Student: The target is a DUF4183 domain-containing protein from Burkholderiaceae, with this sequence: MALPDFIFTGEAVLSANGTSQYVAVPATGTPTQVILTNLGPAVAYVGYGTTVTVATGHPLVQNVPVVMNLNSATNIAAITTGDPAQIRITAGK

The binder is a nanobody, numbered sequentially along its chain, which starts as: QVQLVESGGGLVQAGGSLRLSCAASGSILSDYFTGWYRQAPGKQRELVAAIFSEGRIGYADSVKGRFTLSRDNAKNTVYLQMNSLKPEDTAVYYCNVASYREYWGQGTQVTVSS

Predicted structure:
């Protein structure tokens, strides 16, 4: 069964490094999901909220997008093992 | 290094159609994010349509059902077919490729007269 197209409501950018960073998900349009795209170069580890660790985060490898249900979360956090990663967050439903 | 060239913009009457092209030079992996953004005067740039690296396609709610994104990997080109155009679609449309770096085209003007 083909999935319906994703409907964009907003986007944010998160610059991740070896210290946990976070960004607010744009609330406009009442998104229920985010598509996370790690532009690299480092692997990032992502989670809900304002804090994540390498041990608790979901790995986000370069150029392999991950869809996460927000489940009422308002922030996405990311960390790397040290090297930088630029994460594009596309909010929608 | 990648250079992006948009084409296909212009003036069209409401209800008309245009097809935008974004041709890439250099090396583009077929799985990279490619998208179209637009910006009208005095407004923030908005994501209009995109194909994500794993093949998922998304649209802004305001254009779904009217705009169709497609990609021709043999030509390193992404197309945006815009049907049933409305005056509120008037904007400069920009192609974006997000890979190791983020690349933007120079923009192509779309003007829809009522």
């Amino acid at each position: 069964m083909a999935l319906p197209d994703f409907i964009f409501t907003g986007e944010a950018v998160l610059s991740a490094n070896g210290t946990s960073q976070y960004v607010a998900v744009p609330a406009t349009g009442t998104p229920t999901q985010v598509i996370l795209t790690n532009l690299g170069p480092a692997v990032a580890y992502v989670g809900y909220g304002t804090t994540v660790t390498v041990a608790t985060g979901h790995p986000l490898v370069q150029n392999v997008p991950v869809v996460m249900n927000l489940n009422s979360a308002t922030n996405i956090a990311a960390i790397t093992t040290g090297d930088p990663a630029q994460i594009r967050i596309t909010a929608g439903k | 290094q990648v250079q992006l060239v948009e084409s296909g913009g212009g003036l069209v009457q409401a209800g008309g159609s245009l097809r935008l092209s974004c041709a890439a030079s250099g090396s583009i992996l077929s799985d990279y994010f490619t998208g179209w953004y637009r910006q009208a005067p005095g407004k923030q740039r908005e994501l209009v349509a995109a194909i994500f690296s794993e093949g998922r396609i998304g649209y802004a709610d305001s254009v779904k059902g009217r705009f169709t994104l497609s990609r021709d990997n043999a030509k390193n080109t992404v197309y945006l077919q815009m049907n049933s155009l409305k005056p509120e679609d008037t904007a400069v449309y920009y192609c974006n490729v997000a890979s190791y770096r983020e690349y933007w085209g120079q923009g192509t003007q779309v003007t829809v007269s009522s």

Where does it sit?

Tutor: On target strands carrying F6, F8, I35, L39 and R88, and on the loop from Q62 to P65. The binder's CDR2 pairs backbone to backbone with target F6 and F8, while CDR3 reaches target L39, Q62 and R88. All structures and binding outcomes here are computed predictions, not measurements.

Student: Each round mutates the best design so far, the incumbent. Is the binder weaker or stronger with R56Y+S99E?

Tutor: Weaker, by prediction. Binder R56 only grazes target L3, F6, I35 and V67, and binder S99 grazes target L39 and N63. The variant has no reliable placement, and such light contacts don't reveal which mutation is responsible.

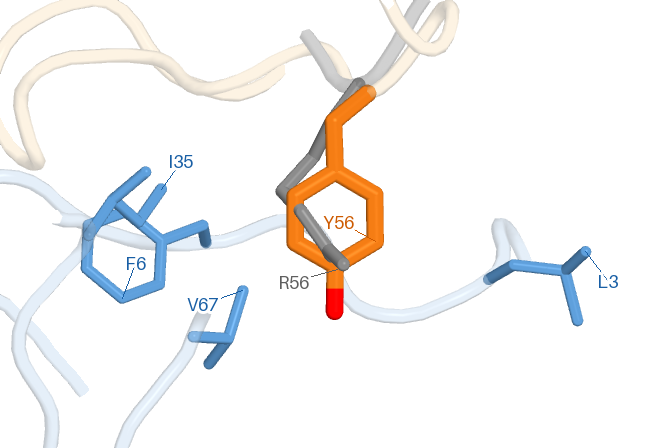
R56Y, with the old side chain gray, the new one orange, and target L3, F6, I35 and V67 blue. Here and below, any dashes link polar atoms that lie close in one sampled model; the text goes by what most predictions agree on, which may be fewer bonds.

Student: Does it bind better with Y100W?

Tutor: No, it is predicted to bind about the same, so the incumbent stays. Tyrosine rests against target Q62, whereas tryptophan makes a backbone hydrogen bond to it, and binder E54 loses contact with target P65. These changes may cancel.

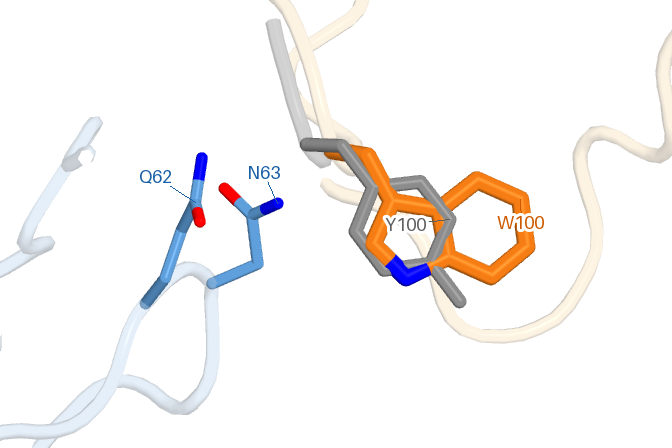
Y100W beside target Q62 and N63, with the old binder overlaid on the new pose.

Student: What happens to binding with F52N?

Tutor: It is predicted to deteriorate sharply. Binder F52 nestles against target F8, I35 and T90, a largely nonpolar patch. Small, polar asparagine probably cannot cover it, and no convincing complex emerges.

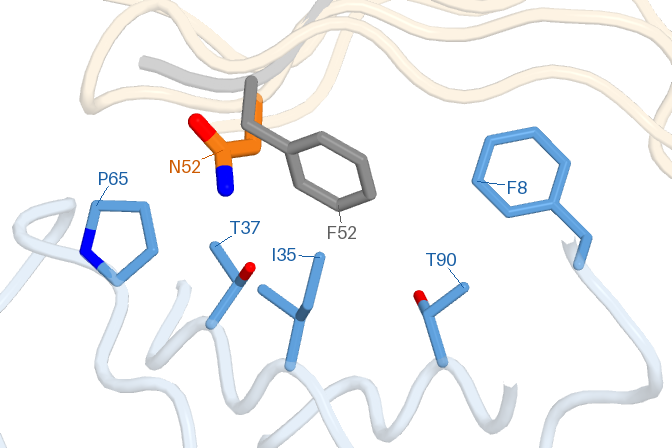
F52N overlaid on the earlier pose, near target F8, I35 and T90.

Student: Does binding rise after E54I+Y100D?

Tutor: Yes, predicted binding rises, making this the incumbent. Binder I54 lies against target P65 as glutamate did, while binder D100 only brushes target L39 and Q62, giving up tyrosine's packing. Binder R56 also gains packing against target F6 and a hydrogen bond to the target's P4 backbone. Neither mutation can be credited alone.

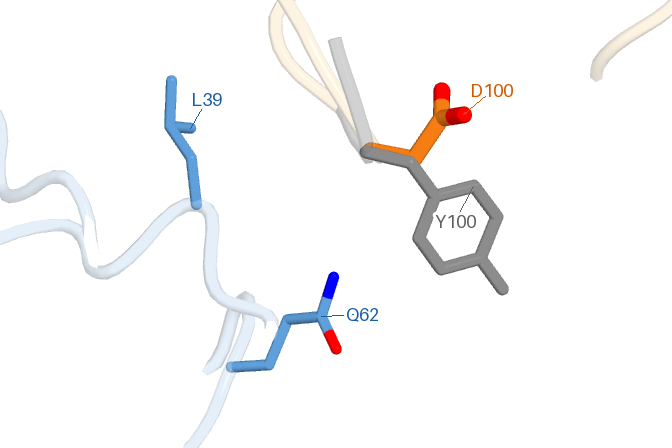
Y100D beside target L39 and Q62.

Student: Weaker or stronger with F52N+S99E?

Tutor: Much weaker in the prediction, with no dependable pose. The ring covering target F8, I35 and T90 goes again, while binder S99 had only faint contacts. F52N was damaging alone, so it could explain this drop.

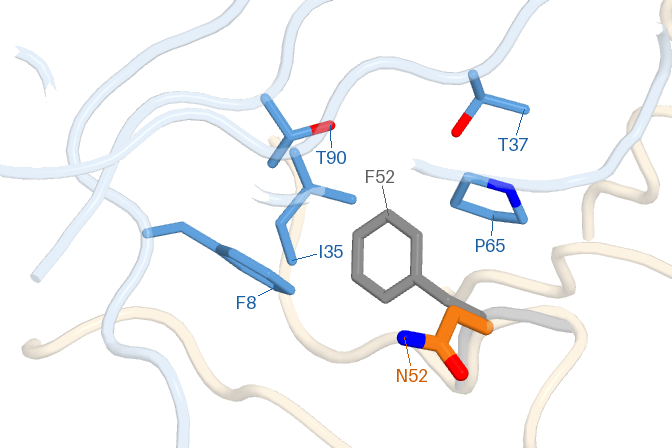
F52N superimposed on the earlier pose, among target F8, I35, P65 and T90.

Student: Does G58D+S99Q make it bind better?

Tutor: No, computed binding is far worse, and the placement is uncertain. Binder G58 lies close to target F6 and F8, between two binder residues that bond to their backbone. Aspartate may crowd that pairing, though glutamine near target N63 could also contribute.

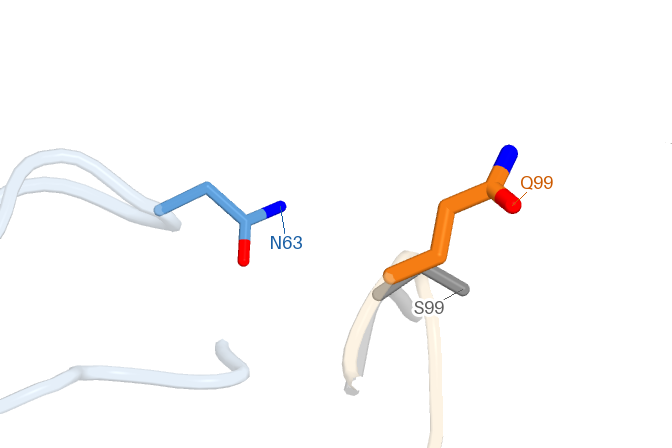
S99Q overlaid on the earlier pose, beside target N63.

Student: What happens when the binder carries E102W?

Tutor: Binding is expected to deteriorate severely. Binder E102 forms a salt bridge with target R88. Bulky, uncharged tryptophan cannot replace it, which plausibly explains why the variant finds no clear position.

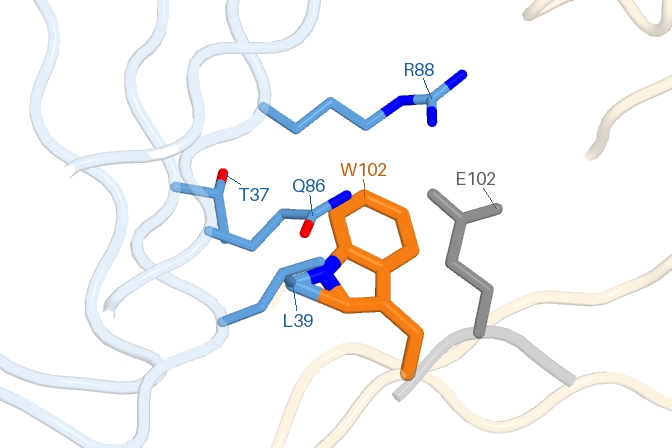
E102W near target T37, L39, Q86 and R88.

Student: Tell me whether binding rises after I54N+A98L.

Tutor: Yes, it rises in the prediction, and both mutations are kept. Binder A98 only skims target L39, N63 and R88, whereas leucine packs against L39, a natural hydrophobic partner. Binder N54 retains the contact with target P65. Leucine's reach may be the reason, but the pair doesn't isolate it.

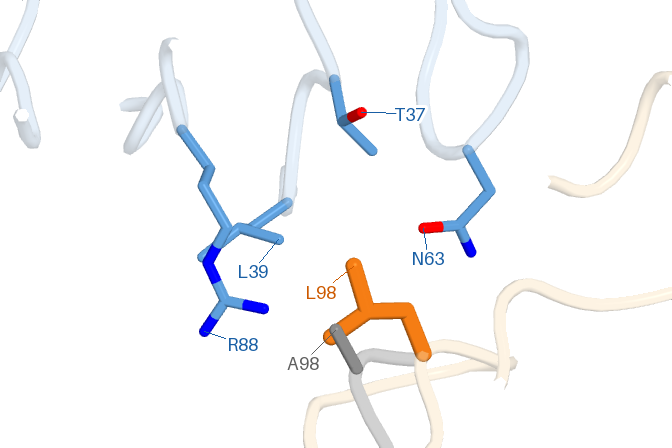
A98L among target T37, L39, N63 and R88.

Student: Is F52S+Y59H weaker or stronger?

Tutor: Far weaker, as modelled, with no trustworthy complex. Serine removes the ring from the patch around target F8. Binder Y59 leans on target D5 and bonds to the backbone of target F6 and F8. Histidine could in principle keep those bonds, so I suspect serine more.

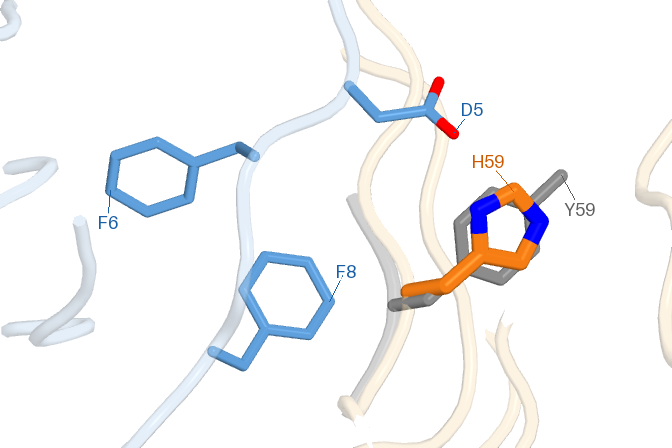
Y59H beside target D5, F6 and F8.

Student: Is binding better with G58W?

Tutor: No, it is predicted to be much worse, and no settled pose appears. This single mutation suggests that glycine matters despite its slight contacts: having no side chain probably lets the binder's backbone approach target F6 and F8.

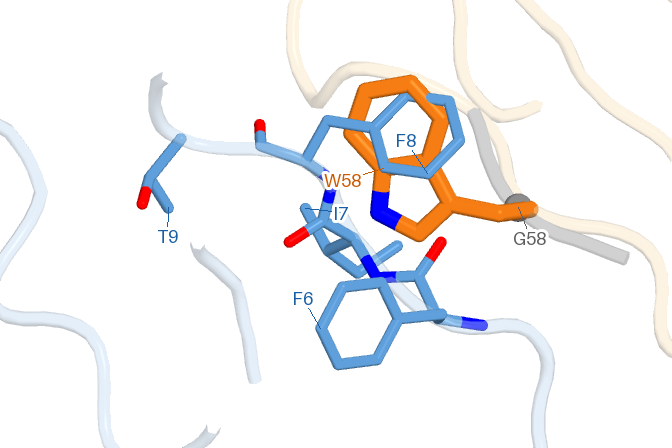
G58W overlaid on the earlier pose, along target F6, I7, F8 and T9.

Student: What becomes of binding with G58S+Y59F?

Tutor: Modelled binding deteriorates greatly, leaving the pose unresolved. Even serine may be too large beside target F6 and F8, although the binder also loses a hydroxyl from the ring that meets target D5.

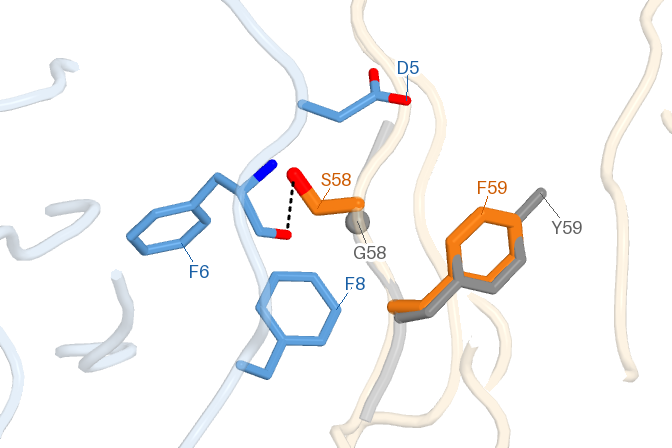
G58S+Y59F beside target D5, F6 and F8.

Student: Does binding go up after G58Y+L98E?

Tutor: No, it is computed to fall steeply, without a credible pose. Tyrosine adds bulk by target F6 and F8, and glutamate puts charge where leucine met the nonpolar target L39. Either could be harmful.

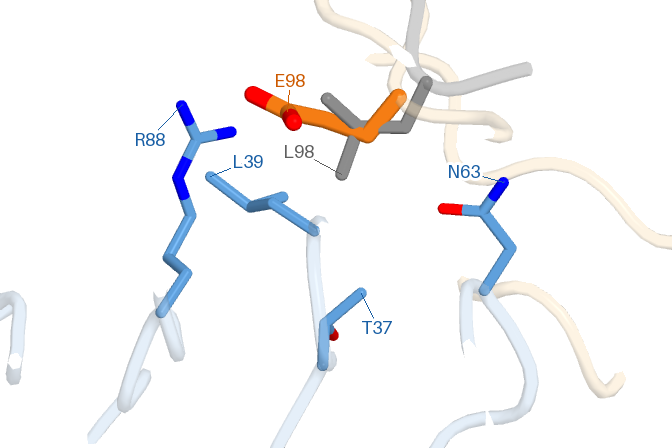
L98E overlaid on the earlier pose, near target T37, L39, N63 and R88.

Student: Stronger or weaker with R56H+D100A?

Tutor: Much weaker, by prediction. In the incumbent, binder R56 rests on target F6, and binder D100 now has a backbone hydrogen bond to target Q62. The variant cannot be placed reliably, and those contacts don't readily explain so large a loss.

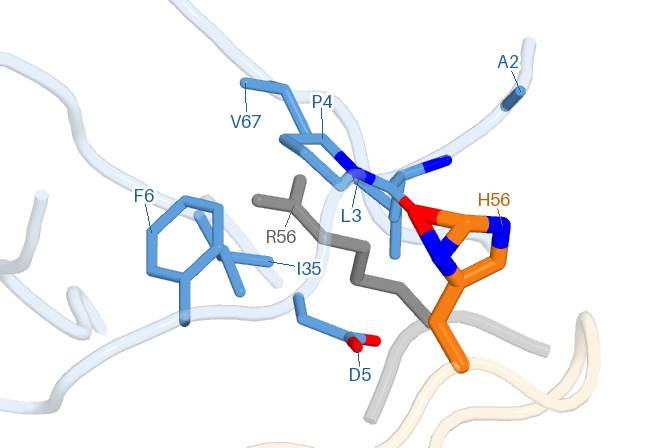
R56H near target L3, P4, F6, I35 and V67.

Student: Does the binder do better with R56V?

Tutor: Yes, predicted binding is better, and this becomes the incumbent. Arginine's packing against target F6 gives way to glancing contacts with target L3, F6 and I35, so contacts don't explain the gain. Perhaps compact, strand-favoring valine suits these nonpolar surroundings.

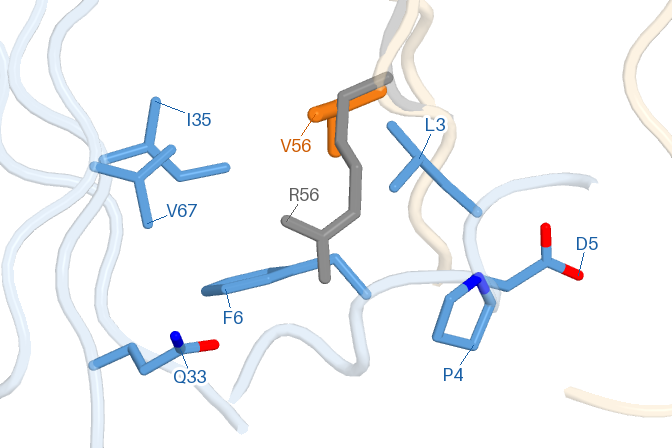
R56V near target L3, F6, I35 and V67.

Student: What happens with F52Y+I57V?

Tutor: Binding is expected to improve, and both carry forward. Binder Y52 keeps a ring against target F8 and I35, and meets target P65 in place of T90. Binder V57 preserves the backbone bond to target F6. Their separate contributions are unknown.

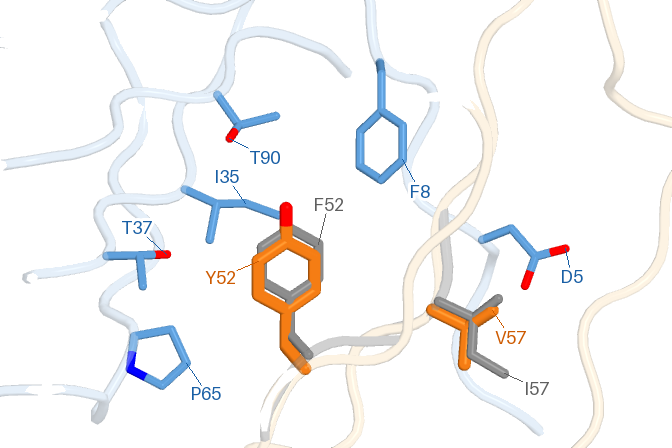
F52Y+I57V with target D5, F8, I35, P65 and T90.

Student: Does binding rise with Y52L+V56I?

Tutor: No, it falls a long way in the prediction. Binder L52 keeps target I35 and P65 but loses F8, while binder I56 packs against target V67. The hold on the target loop shifts too: binder S53, N54 and D100 lose their respective contacts with N63, P65 and Q62. Binder Y32 now meets target N63 and V64, and binder D100 bonds to N63, apparently without compensating.

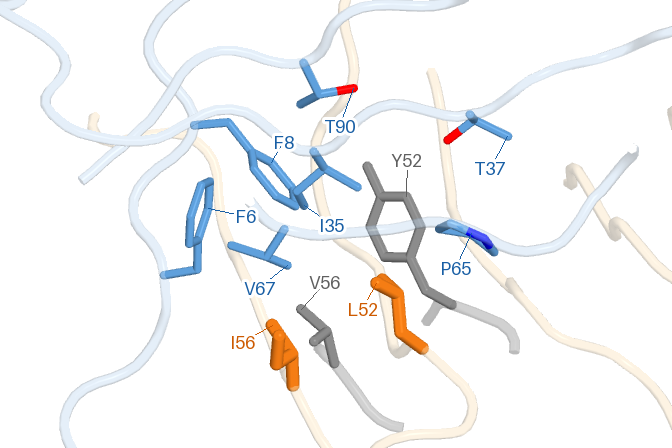
Y52L+V56I among target F6, F8, I35, P65 and V67.

Student: Weaker or stronger with Y52V+N96D?

Tutor: Far weaker, as computed. Binder D96 turns a hydrogen bond with target R88 into a salt bridge, but binder V52 loses target F8 and I35 and scarcely reaches P65. The same three loop contacts vanish, although binder Y32 again meets the loop and binder E102 meets target L39. Losing the ring probably outweighs these gains.

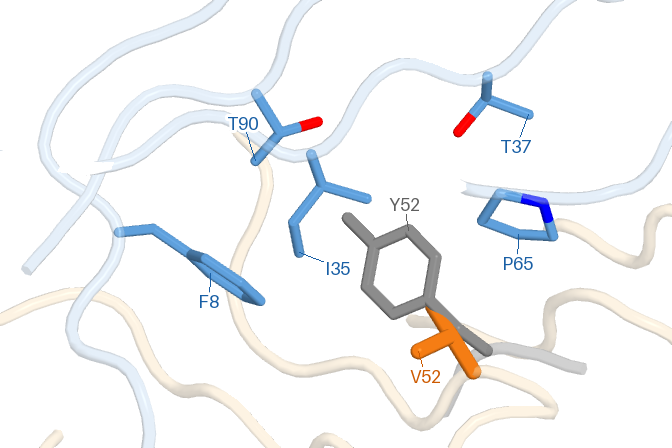
Y52V near target F8, I35, P65 and T90.

Student: Does it bind better with N96Y?

Tutor: No, modelled binding is much worse, with no well-defined complex. Binder N96 hydrogen bonds to target R88, and tyrosine is probably too bulky to take its place.

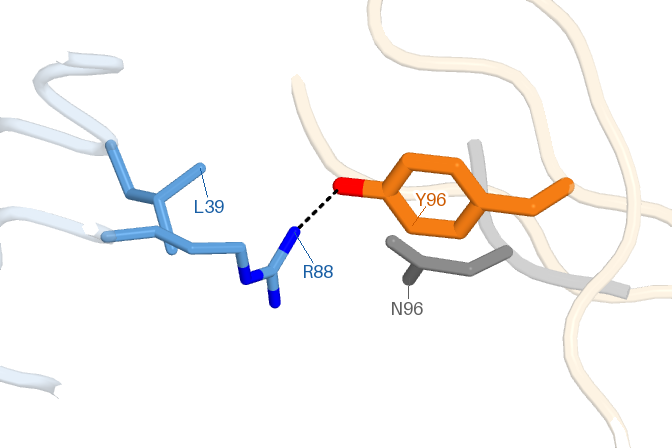
N96Y beside target L39 and R88.

Student: Which design comes out best overall?

Tutor: The one carrying F52Y+E54N+R56V+I57V+A98L+Y100D, which has a confidently modelled interface and is predicted to bind far better than the start: QVQLVESGGGLVQAGGSLRLSCAASGSILSDYFTGWYRQAPGKQRELVAAIYSNGVVGYADSVKGRFTLSRDNAKNTVYLQMNSLKPEDTAVYYCNVLSDREYWGQGTQVTVSS

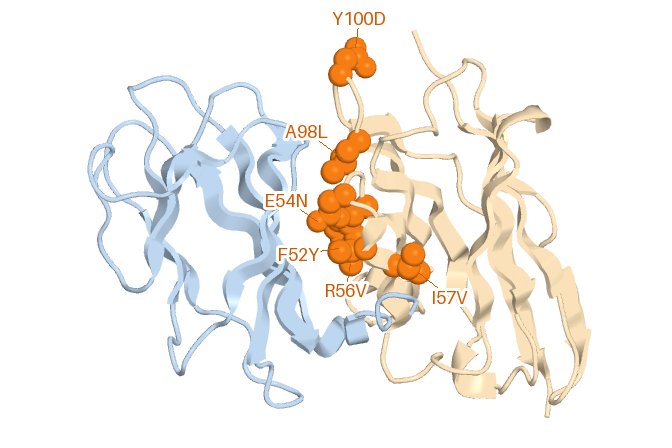
The final complex, with the target pale blue, the binder pale orange, and side chains that differ from the start as orange spheres.

Student: So what does this target want from a binder?

Tutor: The predictions favor backbone pairing of binder V57 and Y59 with target F6 and F8, with glycine between them, and an aromatic ring at binder position 52 against target F8 and I35. They favor binder N96 and E102 as polar partners for target R88, and valine at binder position 56. Binder L98 against target L39 also looks useful, though its gain came in a pair.

Around that core, binder S53, N54, S99 and D100 hold the target loop, with positions 54 and 100 accepting varied side chains. The unmutated framework adds binder Y37 against target E11 and R88, binder L47 against target F8, and binder D61 and K64 against target I7.

In the binder, the predictions argue against a nonaromatic residue at 52, any side chain at 58, and bulky rings at 96 or 102. Some of that evidence comes from paired mutations, but F52N, G58W, N96Y and E102W each cause a large predicted loss alone.